Side-chain changes in a nanobody against a CHC2-type zinc finger protein

The starting design is a nanobody (VHH) modelled against a zinc finger CHC2-type domain-containing protein from Pseudomonadota, possibly a single domain of it. Every structure and binding outcome here comes from computer prediction rather than measurement.

Target sequence: MARIPDDELNRLKSEISVQRLAEAAGIELKRHGADLIGLCPFHDDHEPSLVISPKKNLWHCLGACQTGGSVIDWVMKREGISFRHAVERLRTDVSSLSR

Starting nanobody: DVQLVESGGGVVQPGGSLRLSCVASGYTVSSLNTGWYRQAPGKEREKVAHILSSGYPLYADSAKGRFTISRDESKNTVYLQMNSLRPEDTAAYYCRAYDMDLNESYWGQGTLVTVSS

Residues are numbered sequentially along each chain, not by an antibody scheme. The binder sits against the target's strands and neighbouring loops. In its framework, Y37 hydrogen-bonds to the backbone of target L62, K47 forms a salt bridge with target D45, and D61 lies against target E47. In CDR2, H50, L52 and Y56 meet target L62, V51 and H32, respectively. In CDR3, R96 and Y98 contact target H60, M100 rests on target S53, L58 and W59, D101 pairs with target K56, and N103 bonds to the backbone of target G68.

Each round changes the parent sequence, meaning the best design so far.

Round 1. Problem: Is changing Y to F at position 56 predicted to make the binder less effective? Solution: No, about equally effective. In CDR2, Y56 lies against target H32 and hydrogen-bonds to it. Phenylalanine lacks the hydroxyl and loses the bond but keeps the ring contact, while binder K47 gains a bond to the backbone of target E47. The hydroxyl appears dispensable, and the parent sequence stays.

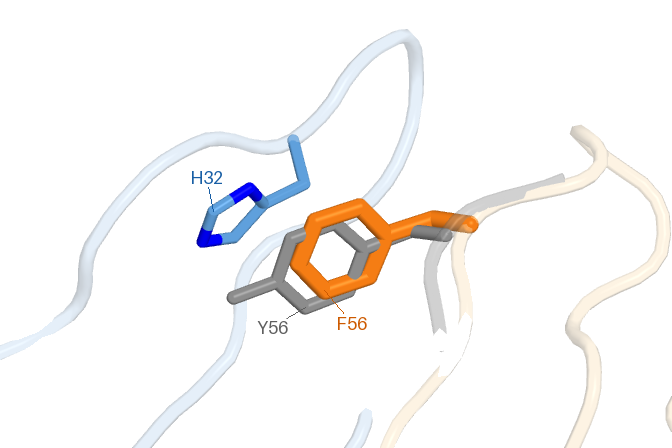
Y to F at binder position 56 beside target H32, with the old side chain gray, the new one orange and target residues blue. In every panel, a dashed line is a polar contact in that particular model; a bond that most other predictions lack is treated as absent in the text.

Round 2. Problem: Should the variant with L to Y at position 32 bind worse than the parent sequence? Solution: No, it is expected to bind about the same. Neither side chain at this CDR1 position touches the target consistently, so the added ring has no partner. Binder K47 loses contact with target S49 at no apparent cost. The change is not kept.

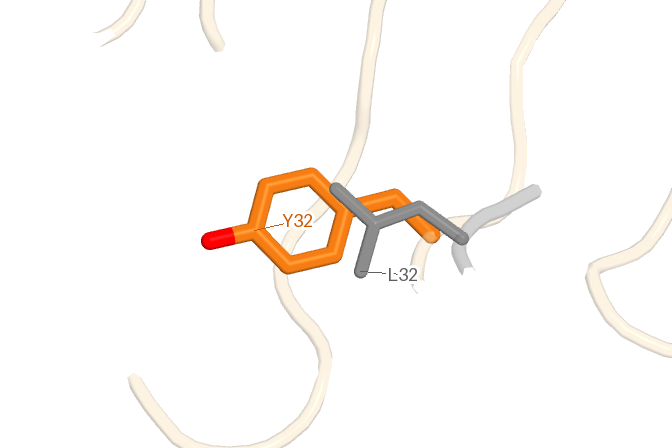
L to Y at binder position 32, with no target residue near enough to draw.

Round 3. Problem: How does Y to W at position 98 rate for predicted binding? Solution: Neutral, most likely. In CDR3, Y98 rests on target H60, and the larger tryptophan also reaches target L62. However, binder R96 loses its hydrogen bond to target H60, so gain and loss may cancel. The parent sequence is unchanged.

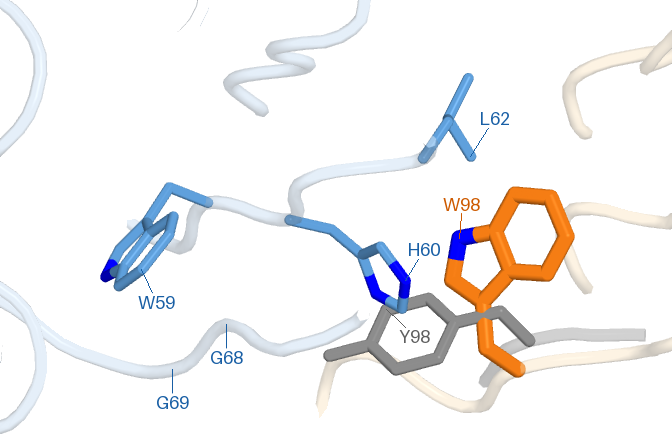
Y to W at binder position 98, with target W59, H60, L62, G68 and G69.

Round 4. Problem: Does S to G at position 105 hurt predicted binding? Solution: No, it helps. Neither residue has a lasting target contact, and the differences appear elsewhere. Binder S54 gains a hydrogen bond to target D35, and binder R96 switches its bond from target H60 to Q66. Glycine allows more backbone conformations and may let CDR3 settle differently, though the contacts do not establish this. The variant becomes the parent sequence.

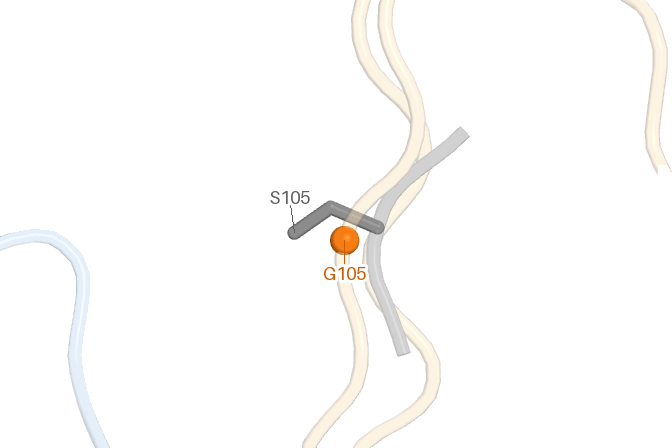
S to G at binder position 105, with no target residue in drawing range.

Round 5. Problem: With G105 in place, is Y to F at position 56 predicted to make the binder less effective? Solution: No, it is about as effective. Tyrosine here bonds to target H32 and lies against both H32 and G33, while phenylalanine retains only the G33 contact. Even the ring's contact with the histidine seems to matter little. Y56 stays.

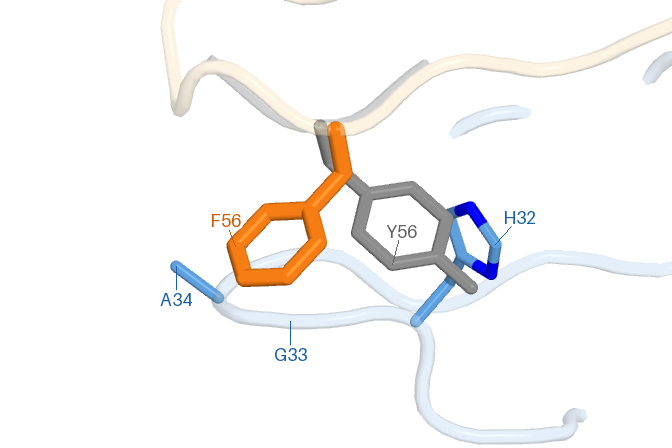
Y to F at binder position 56, with target H32, G33 and A34.

Round 6. Problem: Should S to T at position 31 give a weaker binder than the parent sequence? Solution: No, predicted binding is about the same. Threonine adds a methyl group to a small polar CDR1 side chain, but neither residue engages the target steadily. The change is set aside.

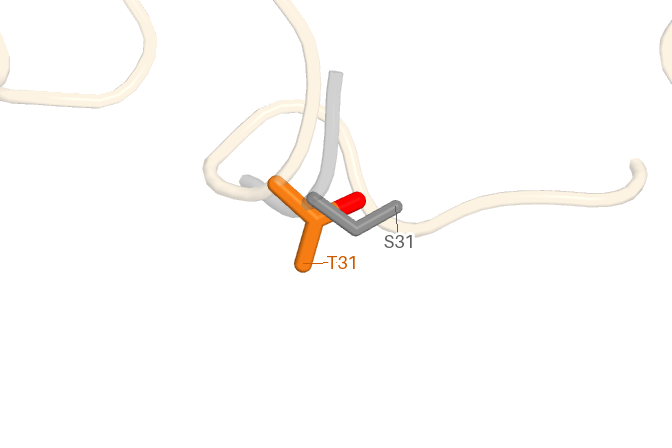
S to T at binder position 31, with no target residue close enough to show.

Round 7. Problem: How does L to Y at position 32 rate in the parent sequence carrying G105? Solution: Most likely neutral for predicted binding. As before, neither leucine nor tyrosine finds a steady partner on the target, which suggests that this position lies outside the interface. L32 remains.

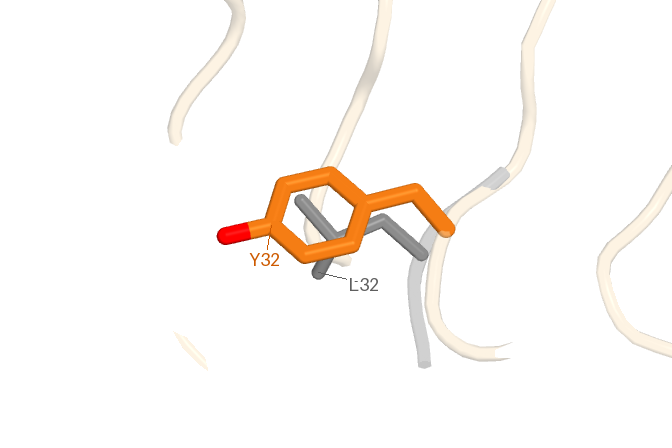
L to Y at binder position 32, with no target residue near enough to appear.

Round 8. Problem: Does D to T at position 101 hurt predicted binding? Solution: No, it is essentially unchanged. In CDR3, D101 forms a salt bridge with target K56, whereas the uncharged threonine only grazes target L58. Salt bridges near solvent often contribute little because water competes for both charges, and that may apply here. The parent sequence keeps D101.

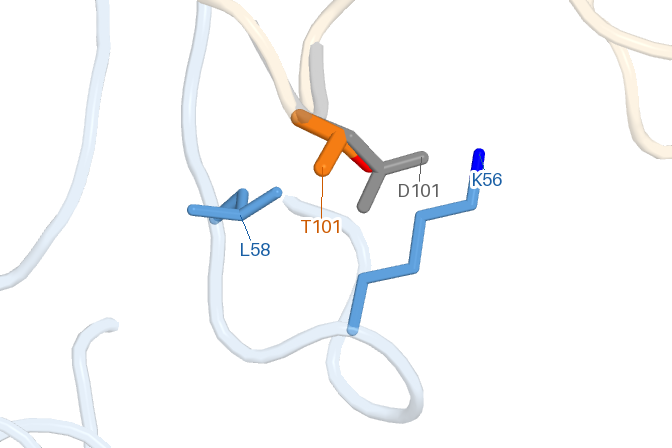
D to T at binder position 101, with target K56 and L58.

Round 9. Problem: Is N to Y at position 33 expected to make the binder less effective? Solution: No, about equally effective. In CDR1, N33 only brushes target H60, while tyrosine lies against target D35 and V51 and hydrogen-bonds to D35. Binder R96 and Y98 gain bonds to target H60, and binder L52 shifts from target D35 to I37. However, binder S54 and Y56 lose their bonds to target D35 and H32, respectively. The ring seems to trade one set of contacts for another and is not kept.

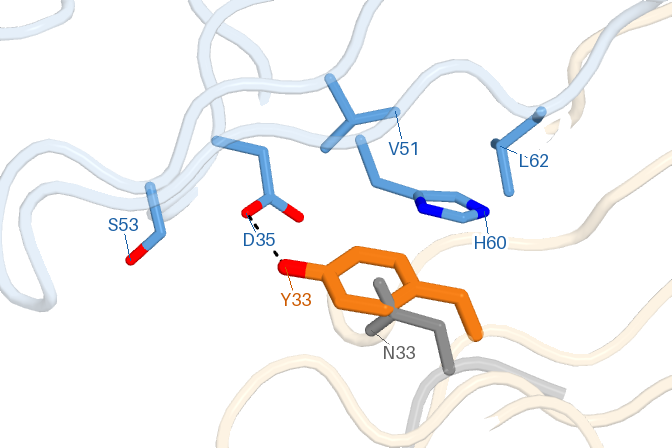
N to Y at binder position 33, with target D35, V51, S53, H60 and L62.

Round 10. Problem: Should Y to W at position 98, now alongside G105, bind worse than the parent sequence? Solution: No, it is predicted to bind better. Tyrosine rests on target H60, while tryptophan's broader ring covers H60, Q66 and T67. Binder N103 also gains a hydrogen bond to the backbone of target G69. Unlike in round 3, binder R96 already bonds to target Q66 and has no bond with H60 to lose, which may explain the different outcome. The parent sequence now carries W98 and G105.

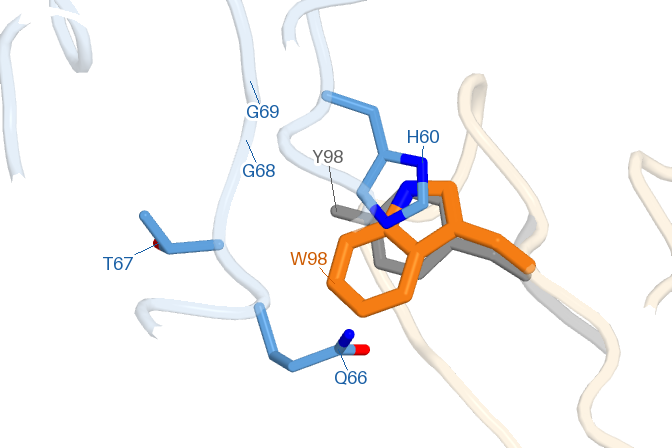
Y to W at binder position 98, with target H60, Q66, T67, G68 and G69.

Round 11. Problem: How does M to R at position 100 rate for predicted binding? Solution: Very harmful, most likely. In CDR3, M100 lies across target S53, L58, W59 and H60. Arginine keeps only the S53 contact and forms a salt bridge with target D35, which loses its contacts with binder L52 and S54. Gains elsewhere, including a salt bridge from binder K47 to target D45, do not compensate. A charged group seems a poor substitute for nonpolar coverage of this patch, and M100 stays.

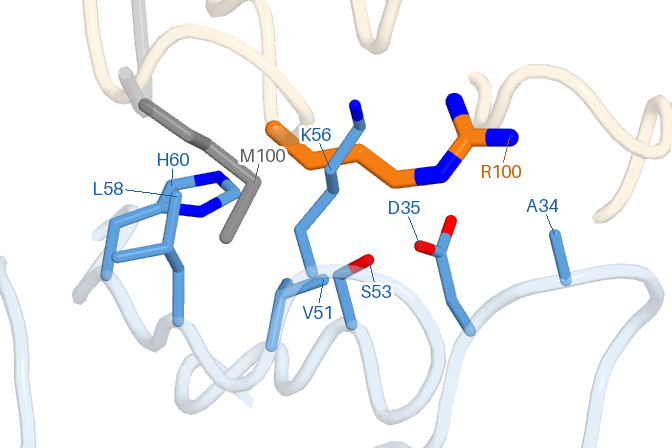
M to R at binder position 100, with target residues including D35, S53, L58 and H60.

Round 12. Problem: Does L to Y at position 58 hurt predicted binding? Solution: Yes, severely. Binder L58, in CDR2, makes a hydrophobic contact with target I37, whereas tyrosine sits against target P48. Binder K47 loses its salt bridge and backbone bond with target E47 and its contact with S49, bonding to the backbone of P48 instead. Although binder L52 picks up target I37, the bulky, rigid ring appears to disrupt the neighbouring framework contacts. The change is dropped.

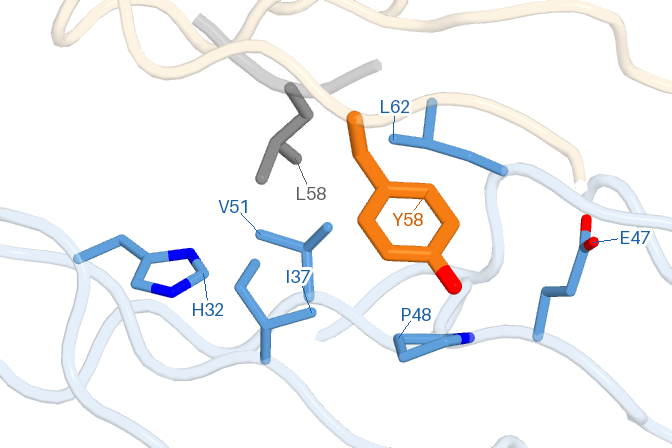
L to Y at binder position 58, with target residues including I37, E47 and P48.

Round 13. Problem: Is Y to H at position 56 predicted to make the binder less effective? Solution: No, it works about equally well. The smaller ring gives up tyrosine's hydrogen bond to target H32 but lies against H32 and G33, which seems sufficient. Binder K47 slips off target S49 without evident penalty. The parent sequence stands.

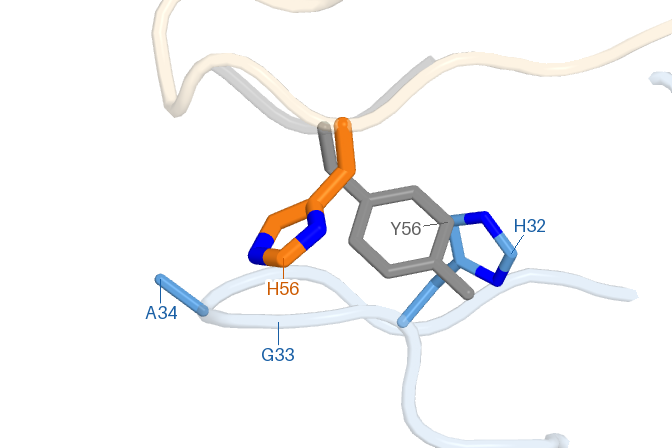
Y to H at binder position 56, with target H32, G33 and A34.

Round 14. Problem: Should M to V at position 100 bind worse than the parent sequence? Solution: Yes, it is predicted to bind worse. Valine keeps methionine's contacts with target L58 and H60 but misses S53 and W59. Binder N33 gains a hydrogen bond to target H60, while binder S54 and N103 lose theirs to target D35 and G69, respectively. Valine is nonpolar but short and branched, so this site probably needs reach as well as hydrophobicity. M100 is retained.

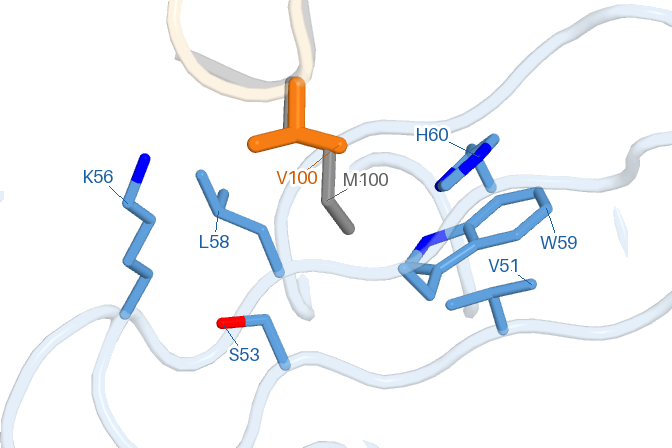
M to V at binder position 100, with target residues including S53, L58, W59 and H60.

Round 15. Problem: How does L to M at position 58 rate for predicted binding? Solution: Neutral, most likely. Methionine preserves leucine's contact with target I37 and adds target L62. Binder K47 loses target S49 but keeps its bonds to E47. A flexible nonpolar chain apparently fits where tyrosine does not, yet offers no clear gain, so leucine stays.

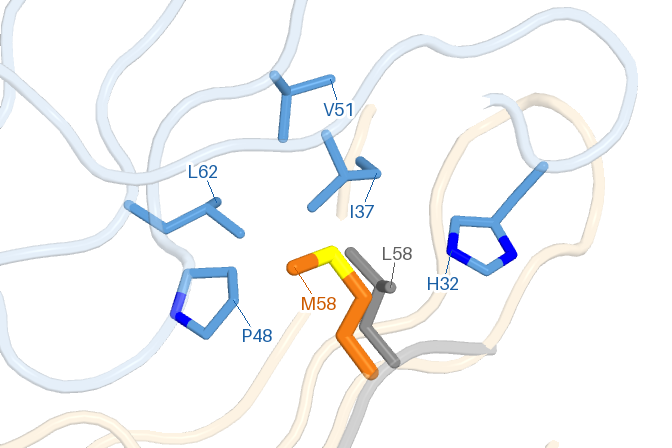
L to M at binder position 58, with target residues including I37, P48 and L62.

Round 16. Problem: Does Y to L at position 56 hurt predicted binding? Solution: No, there is essentially no difference. Leucine still touches target H32, and although tyrosine's hydrogen bond is gone, the backbone of binder P57 now bonds to that histidine. Binder S54 loses its bond to target D35. An aromatic ring seems unnecessary here, and the change is not carried forward.

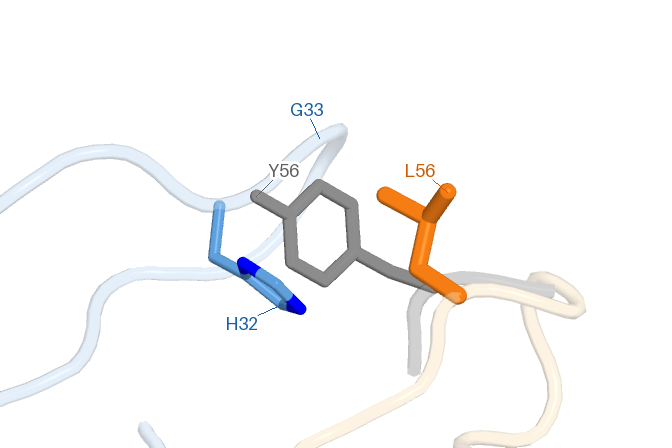
Y to L at binder position 56, with target H32 and G33.

Round 17. Problem: With both W98 and G105 present, is Y to F at position 56 expected to make the binder less effective? Solution: No, about equally effective. Phenylalanine again rests on target H32 without the hydrogen bond, supporting the view that the hydroxyl adds little. The parent sequence keeps tyrosine.

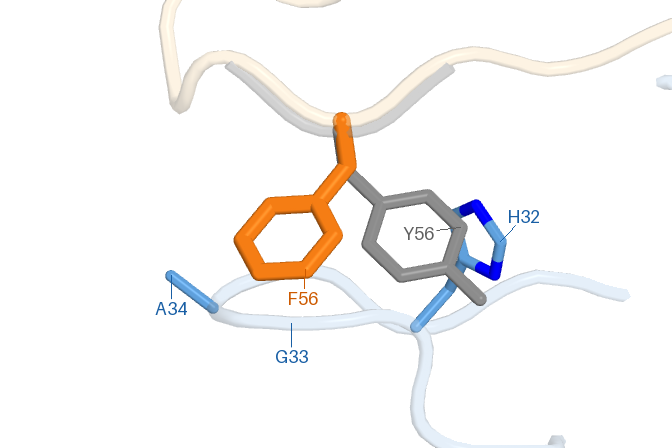
Y to F at binder position 56, shown with target H32, G33 and A34.

Round 18. Problem: Should Y to K at position 56 bind worse than the parent sequence? Solution: No, it is expected to bind about the same. Lysine lies along target H32 and G33, and tyrosine's bond to H32 gives way to one from the backbone of binder P57. Binder K47 loses its bond to the backbone of target E47. The charge is tolerated, perhaps because it can remain in water. The change is not kept.

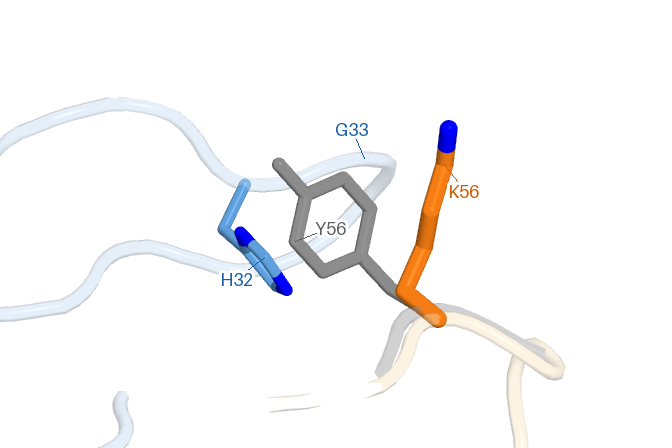
Y to K at binder position 56, with target H32 and G33.

The best design overall comes from round 10 and carries S to G at position 105 and Y to W at position 98. It is predicted to bind far better than the starting design, with a confidently modelled interface.

Final nanobody: DVQLVESGGGVVQPGGSLRLSCVASGYTVSSLNTGWYRQAPGKEREKVAHILSSGYPLYADSAKGRFTISRDESKNTVYLQMNSLRPEDTAAYYCRAWDMDLNEGYWGQGTLVTVSS

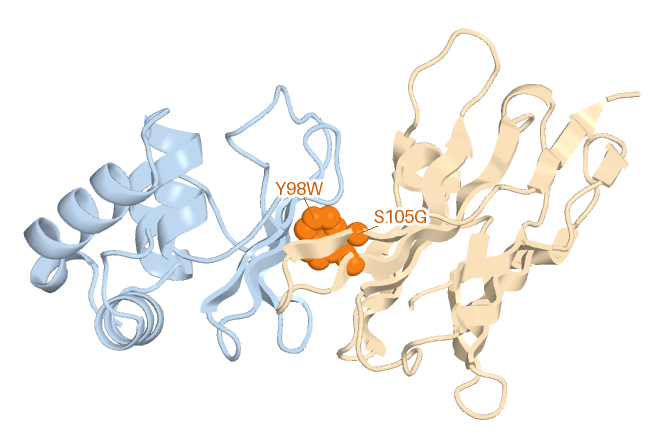
The whole final complex, with the target pale blue, the binder pale orange and the side chains that differ from the start as orange spheres.

Against this target, the predictions favor a long, flexible, nonpolar side chain at binder position 100, where methionine spans target S53, L58, W59 and H60. At binder position 58 they favor leucine or methionine against target I37. They also favor a broad tryptophan ring at binder position 98, over target H60, Q66 and T67, though its benefit appears only alongside glycine at position 105.

Other modelled contacts support these: binder Y37 and H50 on target L62, K47 and D61 on target E47, L52 and S54 on target D35, R96 on target Q66, and N103 on the backbone of target G68 and G69. None of these binder residues is changed directly, so their individual importance is unknown. Binder position 56 accepts varied side chains, the salt bridge from position 101 appears optional, and the CDR1 changes bring no predicted gain.

The predictions argue against arginine or valine at binder position 100 and tyrosine at position 58. Overall, they favor close side-chain packing on the target's strands over a new salt bridge or hydrogen bond that displaces existing contacts.